Mutations in a nanobody against a FIMAH domain-containing protein

The target was a FIMAH domain-containing protein from Acrocarpospora corrugata.

Target sequence: MQTVQTVKFSLWTSTDEISALIDRFKAERKLTPAAAVKLQVRSARVMVSEDKGRERDKKKIVKKLERFVEAVNDPKIVSDAQIKATLLRDANALIVENGGTPEN

Starting nanobody, numbered sequentially along the chain: QVQLQESGGGLVQAGGSLRLSCAASGNTSSIFYTGWYRQAPGKEREFVAGIVDSYTDYADSVKGRFTISRDNAKNTVYLQMNSLKPEDTAVYYCAAITRGTYRLYWGQGTQVTVSS

The predicted pose of the binder on its target:
Amino acid sequence: MQTVQTVKFSLWTSTDEISALIDRFKAERKLTPAAAVKLQVRSARVMVSEDKGRERDKKKIVKKLERFVEAVNDPKIVSDAQIKATLLRDANALIVENGGTPEN
Amino acid sequence: QVQLQESGGGLVQAGGSLRLSCAASGNTSSIFYTGWYRQAPGKEREFVAGIVDSYTDYADSVKGRFTISRDNAKNTVYLQMNSLKPEDTAVYYCAAITRGTYRLYWGQGTQVTVSS
């Protein structure tokens, strides 16, 4: 039961879902265009790293996700607490999926 | 859906400059990310520079020497490479990601060789 819930959550969270969410928040005016652009640059680097799929790439994916998390935690980029929590939840799920340790 | 063609590579002496071009064709209006990557013999392909709109990001090893820029009228992204070092020798690839589908596309690559 717990394993099924964890696996579904992890399997449904992906970098393209994060990029789509950033675009949606921008369209809904919950992120400024400048903030969305900065987040999309970081998200795109994760997508490119995932394309290779090797074990060594998992460490690189975690590093890129940590840089994404760094941008989400910058109040100059993301000032809304609910937007921050949503993006961090998804990014931290991907960090765990790739063998990393999530940050708050 | 999207095709990418790199050009501008070649042989250059250390300290010299080159400008690479990544020309996009097909459904180019959906491209939101373009990045430059490089792969030296026996090494993994690594990030060099990326651009979304006018926001740019660089690998630490190229900051201050390389500049990524975009010409929307030509659907072309450039990489201006200055103060080239032998360590910059690699095949350079451009990559693009499209909005909506979030698919990744690669060019065929262009060789840059920096002689000492």

All structures and binding effects here were predicted by computer, and experiments might show otherwise.

1. The first design carried Y33V in the binder's CDR1, where tyrosine had rested against target A44. The mutation hurt predicted binding, so the starting sequence remained the baseline. Valine only grazed A44, suggesting that it was too short to replace the ring.

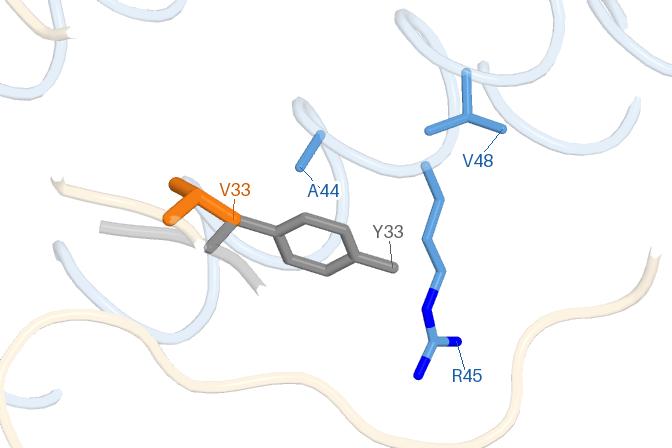
Y33V beside target A44, R45 and V48, with the old side chain gray, the new one orange and target residues blue. Throughout, dashed lines are the polar contacts of just the one model drawn; the discussion ignores those that don't recur across predictions.

2. S29N changed a CDR1 serine that had no stable target contact. This form of the binder was predicted to grip about as tightly as the baseline and was not kept. Asparagine likewise made no lasting contact.

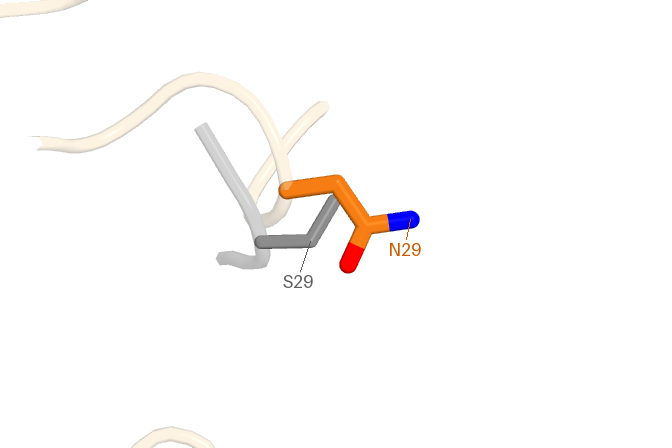
S29N, with no target residue near enough to draw.

3. F32G, D57H and Y102I were combined. Binder F32 had touched target Q40, while binder D57 had met V41 and formed a salt bridge with R45. Binder Y102 had lain against target D16, S19, A20 and M47 and hydrogen-bonded to D23. With these mutations, the modelled complex was far weaker. No reliable pose emerged, perhaps because two rings and a charge pair were lost together.

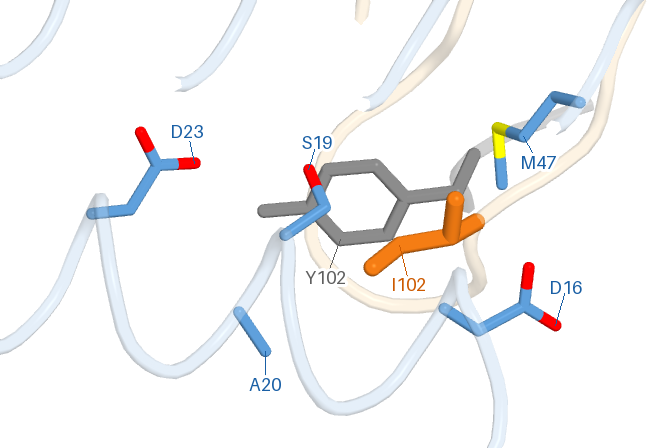
Y102I with target D16, S19, A20, D23 and M47.

4. Y33L, Y102R and L104A replaced the binder tyrosines at target A44 and D23 and a CDR3 leucine touching target V48 and D51. Predicted binding went down sharply. The binder could not be placed with confidence, possibly because it had lost nonpolar surface at several sites.

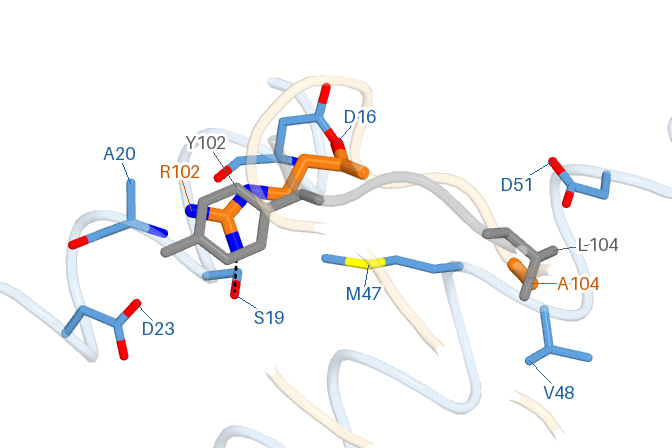
Y102R and L104A with target residues including D23, M47, V48 and D51.

5. The binder was modified through F32Y, Y33N and D53N, at residues that had contacted target Q40, A44 and V37, respectively. Its predicted affinity fell steeply. The binding geometry was uncertain, although a small polar asparagine seemed a poor substitute for a ring lying on alanine.

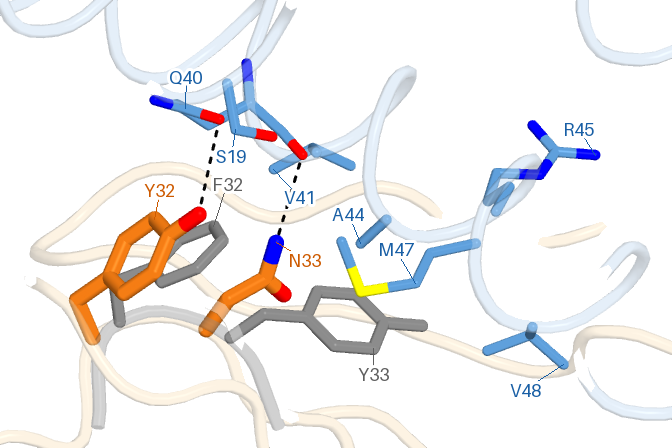
F32Y and Y33N with target residues including Q40, V41 and A44.

6. F32G, Y33M and D53F altered the same binder contacts with target Q40, A44 and V37. The set greatly hindered computed binding and left no dependable pose. Removing both neighboring CDR1 rings may have contributed.

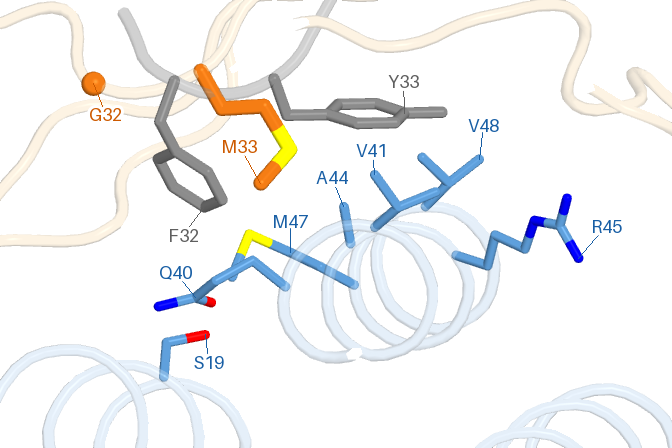
Y33M and F32G with target residues including Q40, V41 and A44.

7. S29N was combined with F32L and V52Q. Binder S29 had lacked a steady partner, F32 had touched target Q40, and V52 in CDR2 had covered target V37, Q40 and V41. The combination greatly helped predicted binding and became the baseline. The pose shifted, putting L32 against target D23 and Q52 against V37 alone. Binder Y33 and F47 gained target V41, D53 traded target V37 for a salt bridge with K26, and Y55 left target K38 and V41. Since S29N alone had been neutral, one or both of the other mutations probably drove the new fit.

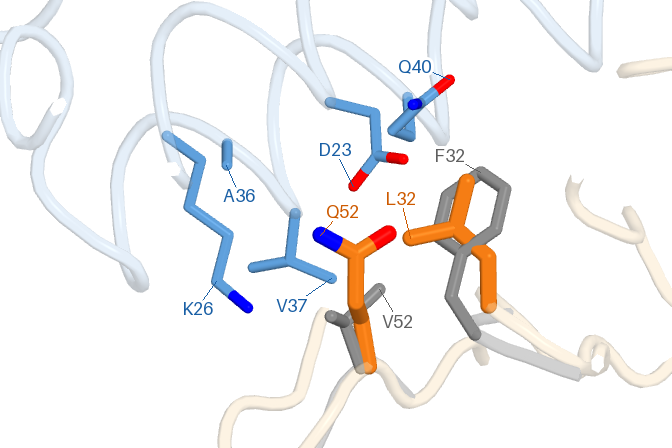
V52Q and F32L with target D23, K26, V37 and Q40, the old binder laid onto the new pose.

8. N29S, L32V and Q52L revisited those positions, of which binder L32 had touched target D23 and Q52 target V37. This form was predicted to grip far less tightly. S29 and V32 made no steady contact, L52 spread over target V37, Q40 and V41, and binder R103 lost its packing against target D16. The broader contact at position 52 apparently could not offset the losses.

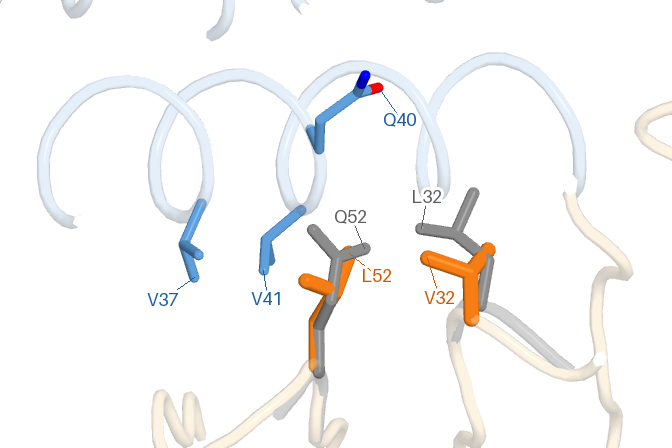
Q52L and L32V with target V37, Q40 and V41, the old binder overlaid on the new pose.

9. L32P, D57R and R103F replaced binder residues that had, respectively, touched target D23, touched V41 and formed a salt bridge with D16. When they were introduced, the predicted complex was much weaker and had no well-defined arrangement. Repulsion between the new arginine and target K38, R42 and R45 was one possible cause.

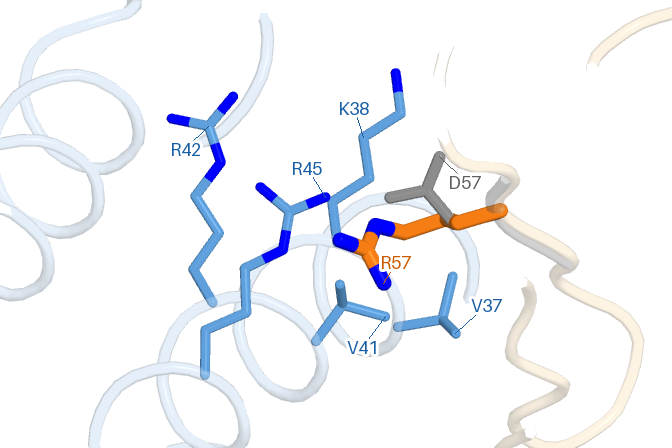
D57R with target K38, V41, R42 and R45, the variant laid onto the baseline pose.

10. Y33E, Y102Q and L104F came next. Binder Y33 had contacted target V41, Y102 had hydrogen-bonded to target D23, and L104 had sat on target A44 and M47. Computed binding went far down, with no trustworthy pose. Polar chains may have replaced the two tyrosine rings poorly, though no mutation was isolated.

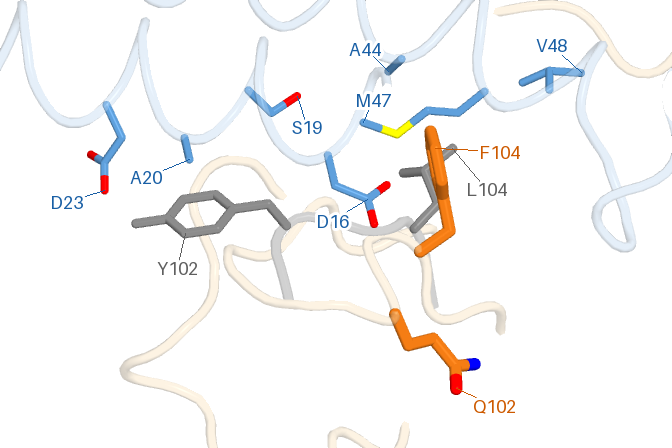
L104F and Y102Q with target D16, D23, A44 and M47, overlaid on the baseline pose.

11. CDR2 was modified through Q52D, S54G and D57Y. Binder Q52 had touched target V37 and D57 target V41, while S54 had no regular partner. Predicted affinity fell greatly, and the binder's placement was unresolved. A charge beside nonpolar V37 may have been costly.

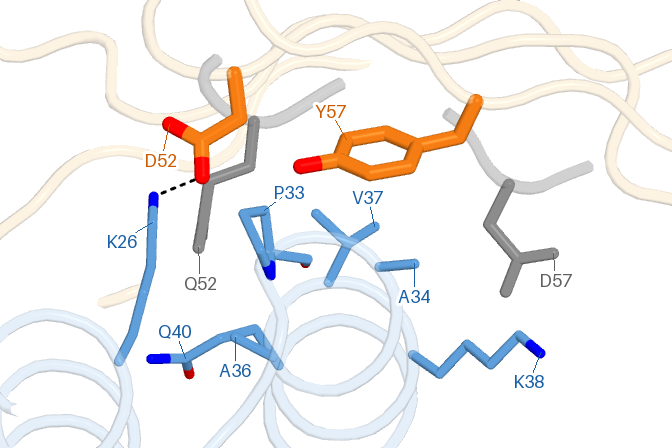
Q52D and D57Y with target residues including K26, V37, K38 and Q40.

12. Y33F, Q52L and D57E changed two binder contacts with target V41 and, at position 52, one with V37. Together they hindered predicted binding. F33 added target A44, L52 added target Q40 and V41, and E57 formed salt bridges with target R42 and R45. However, the pose shifted, separating binder L32 from target D23 and binder D53 from target K26. This partial return to the starting arrangement may have outweighed the added contacts.

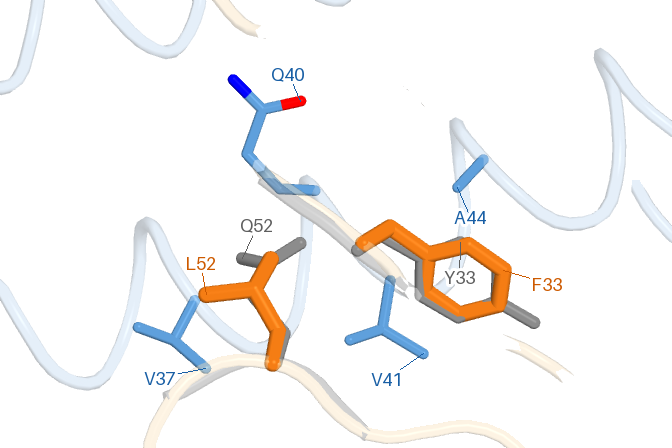
Q52L and Y33F with target V37, Q40, V41 and A44, the old binder laid onto the new pose.

13. Y55M, T101Y and Y102K were evaluated together. Binder Y55 had covered target P33, A34 and V37, T101 had grazed target D16, and Y102 had spanned target D16, S19, A20 and D23. The mutations badly hurt predicted binding and gave no credible pose. Flexible chains probably could not reproduce the tyrosines' broad packing.

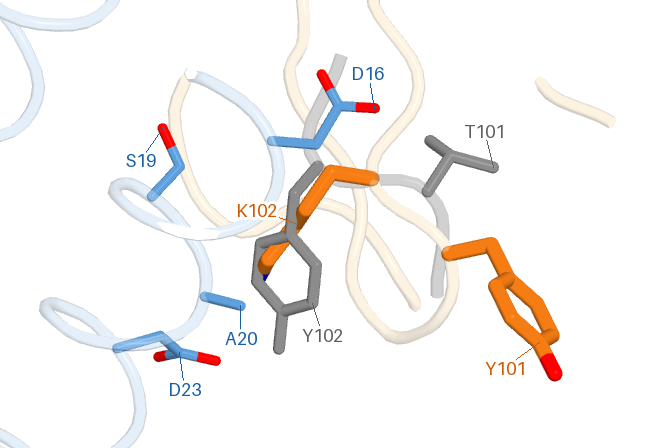
Y102K and T101Y with target D16, S19, A20 and D23, overlaid on the baseline pose.

14. Y58S removed a CDR2 ring with no persistent target contact. This form was expected to grip about as tightly and was not carried forward. Serine also stayed clear of the target, consistent with a position outside the interface.

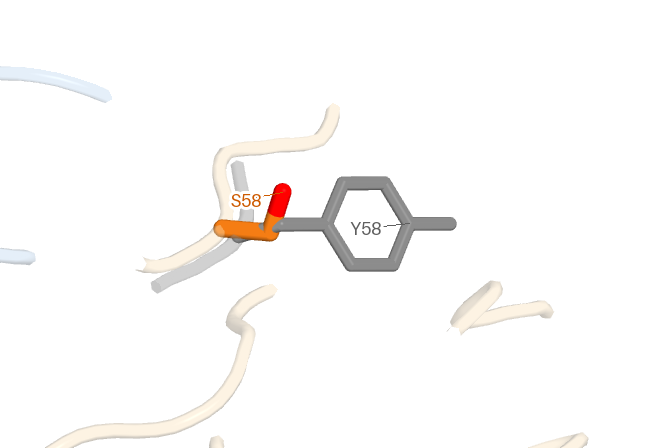
Y58S, with no target residue close enough to show.

15. T34M, S54G and T101V changed two binder residues without steady contacts and, at position 101, one that had brushed target D16. With all three introduced, the modelled complex was tighter, and this design became the baseline. The mutated positions made no new contacts, while binder E44 gained target V48 and binder R103 lost its salt bridge to D16. These changes did not explain the gain.

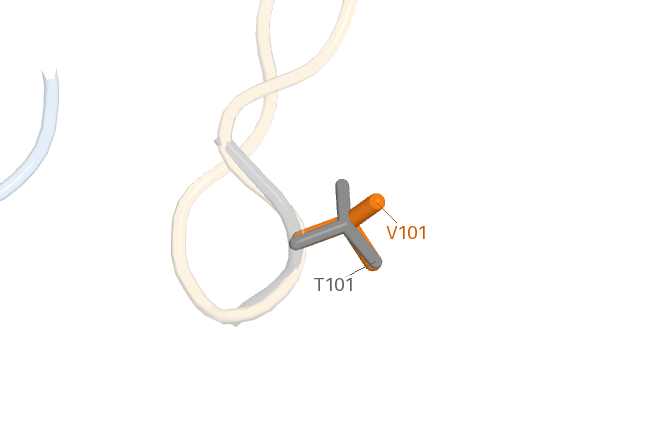
T101V, with no target residue near enough to draw.

16. L104F alone enlarged the binder leucine resting on target A44 and M47. Predicted binding went down steeply, and no reliable pose remained. The ring was probably too bulky for this site, which may also have affected design 10.

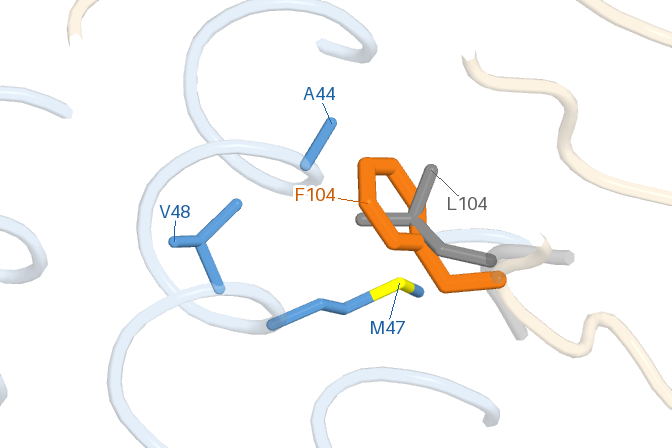
L104F with target A44, M47 and V48.

17. The binder was modified through D57A, at an aspartate that by now only skimmed target K38 and V41. Predicted affinity rose, and the mutation joined the baseline. Alanine lightly touched V41, binder E44 gained target S49 and K52, and binder W106 lost a hydrogen bond to target D51. The benefit may have come from removing a charge that no longer had a salt-bridge partner.

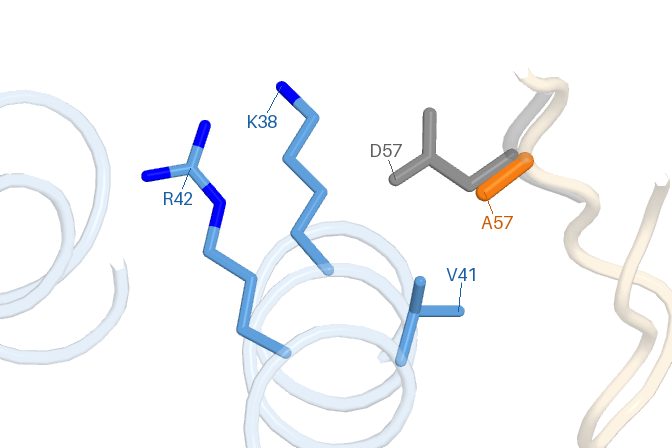
D57A with target K38, V41 and R42.

18. L32P replaced the CDR1 leucine lying against target D23. For this binder, it hindered predicted binding. Proline kept that contact and binder Y33 and I97 gained target Q40, but binder R99 approached the like-charged target K26. That repulsion, or proline's constraint on the loop, may have been responsible.

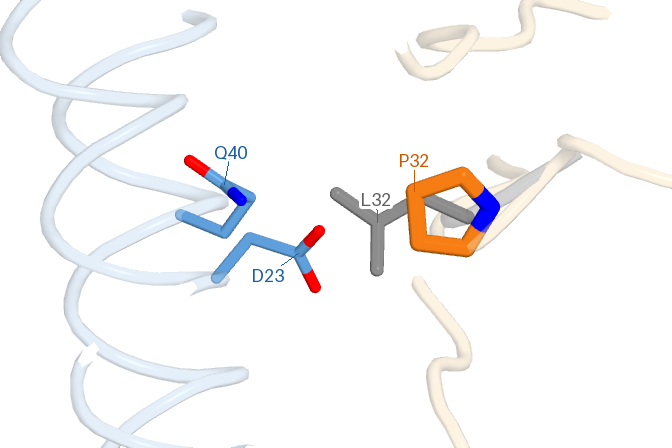
L32P with target D23 and Q40.

19. Y33L, R99Y and L104F were evaluated together. Binder Y33 had touched target V41, R99 had formed a salt bridge with target D23, and L104 had met target A44 and M47. The set severely hurt predicted binding and left the pose undetermined. L104F alone had done likewise, so the effects of the other two could not be separated.

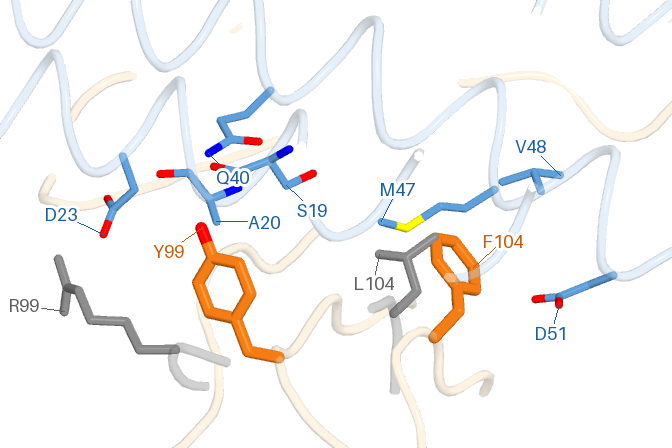
L104F and R99Y with target residues including D23, M47 and V48.

Design 17 was the best overall and was predicted to bind far better than the start. It carried S29N, F32L, T34M, V52Q, S54G, D57A and T101V.

Final sequence: QVQLQESGGGLVQAGGSLRLSCAASGNTNSILYMGWYRQAPGKEREFVAGIQDGYTAYADSVKGRFTISRDNAKNTVYLQMNSLKPEDTAVYYCAAITRGVYRLYWGQGTQVTVSS

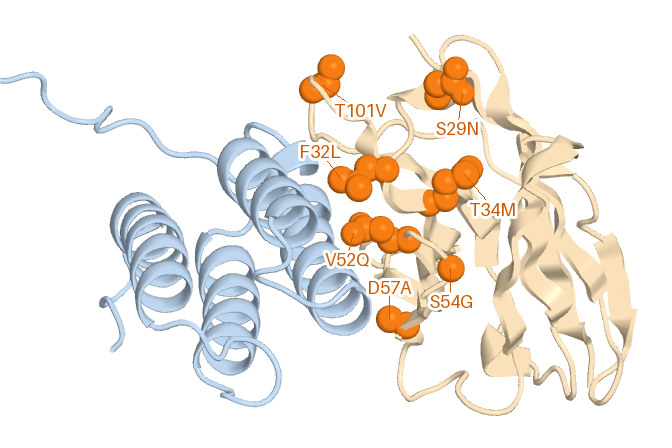
The final complex, with the target pale blue, the binder pale orange and side chains that differ from the start as orange spheres.

The predictions favored nonpolar and aromatic side chains along the target's helical face: binder Y55 on target P33, A34 and V37, Y33 and F47 on target V41, I97 and L104 around target M47, and Y37 and W106 on target V48. Complementary charges bordered this patch. Binder D53 paired with target K26, R99 with target D23, R103 with target E50 and D51, and E44 with target K60 and K64. Binder Y102 supplied both ring packing and a hydrogen bond at target D23, although it was only ever replaced alongside other residues.

In the binder, the predictions also favored leucine at 32 together with glutamine at 52, and a small neutral residue at 57 in the resulting pose. They disfavored phenylalanine at 104, proline at 32, valine at 33, and every combination that replaced Y33 or Y102. Extra contacts alone did not ensure better predicted binding.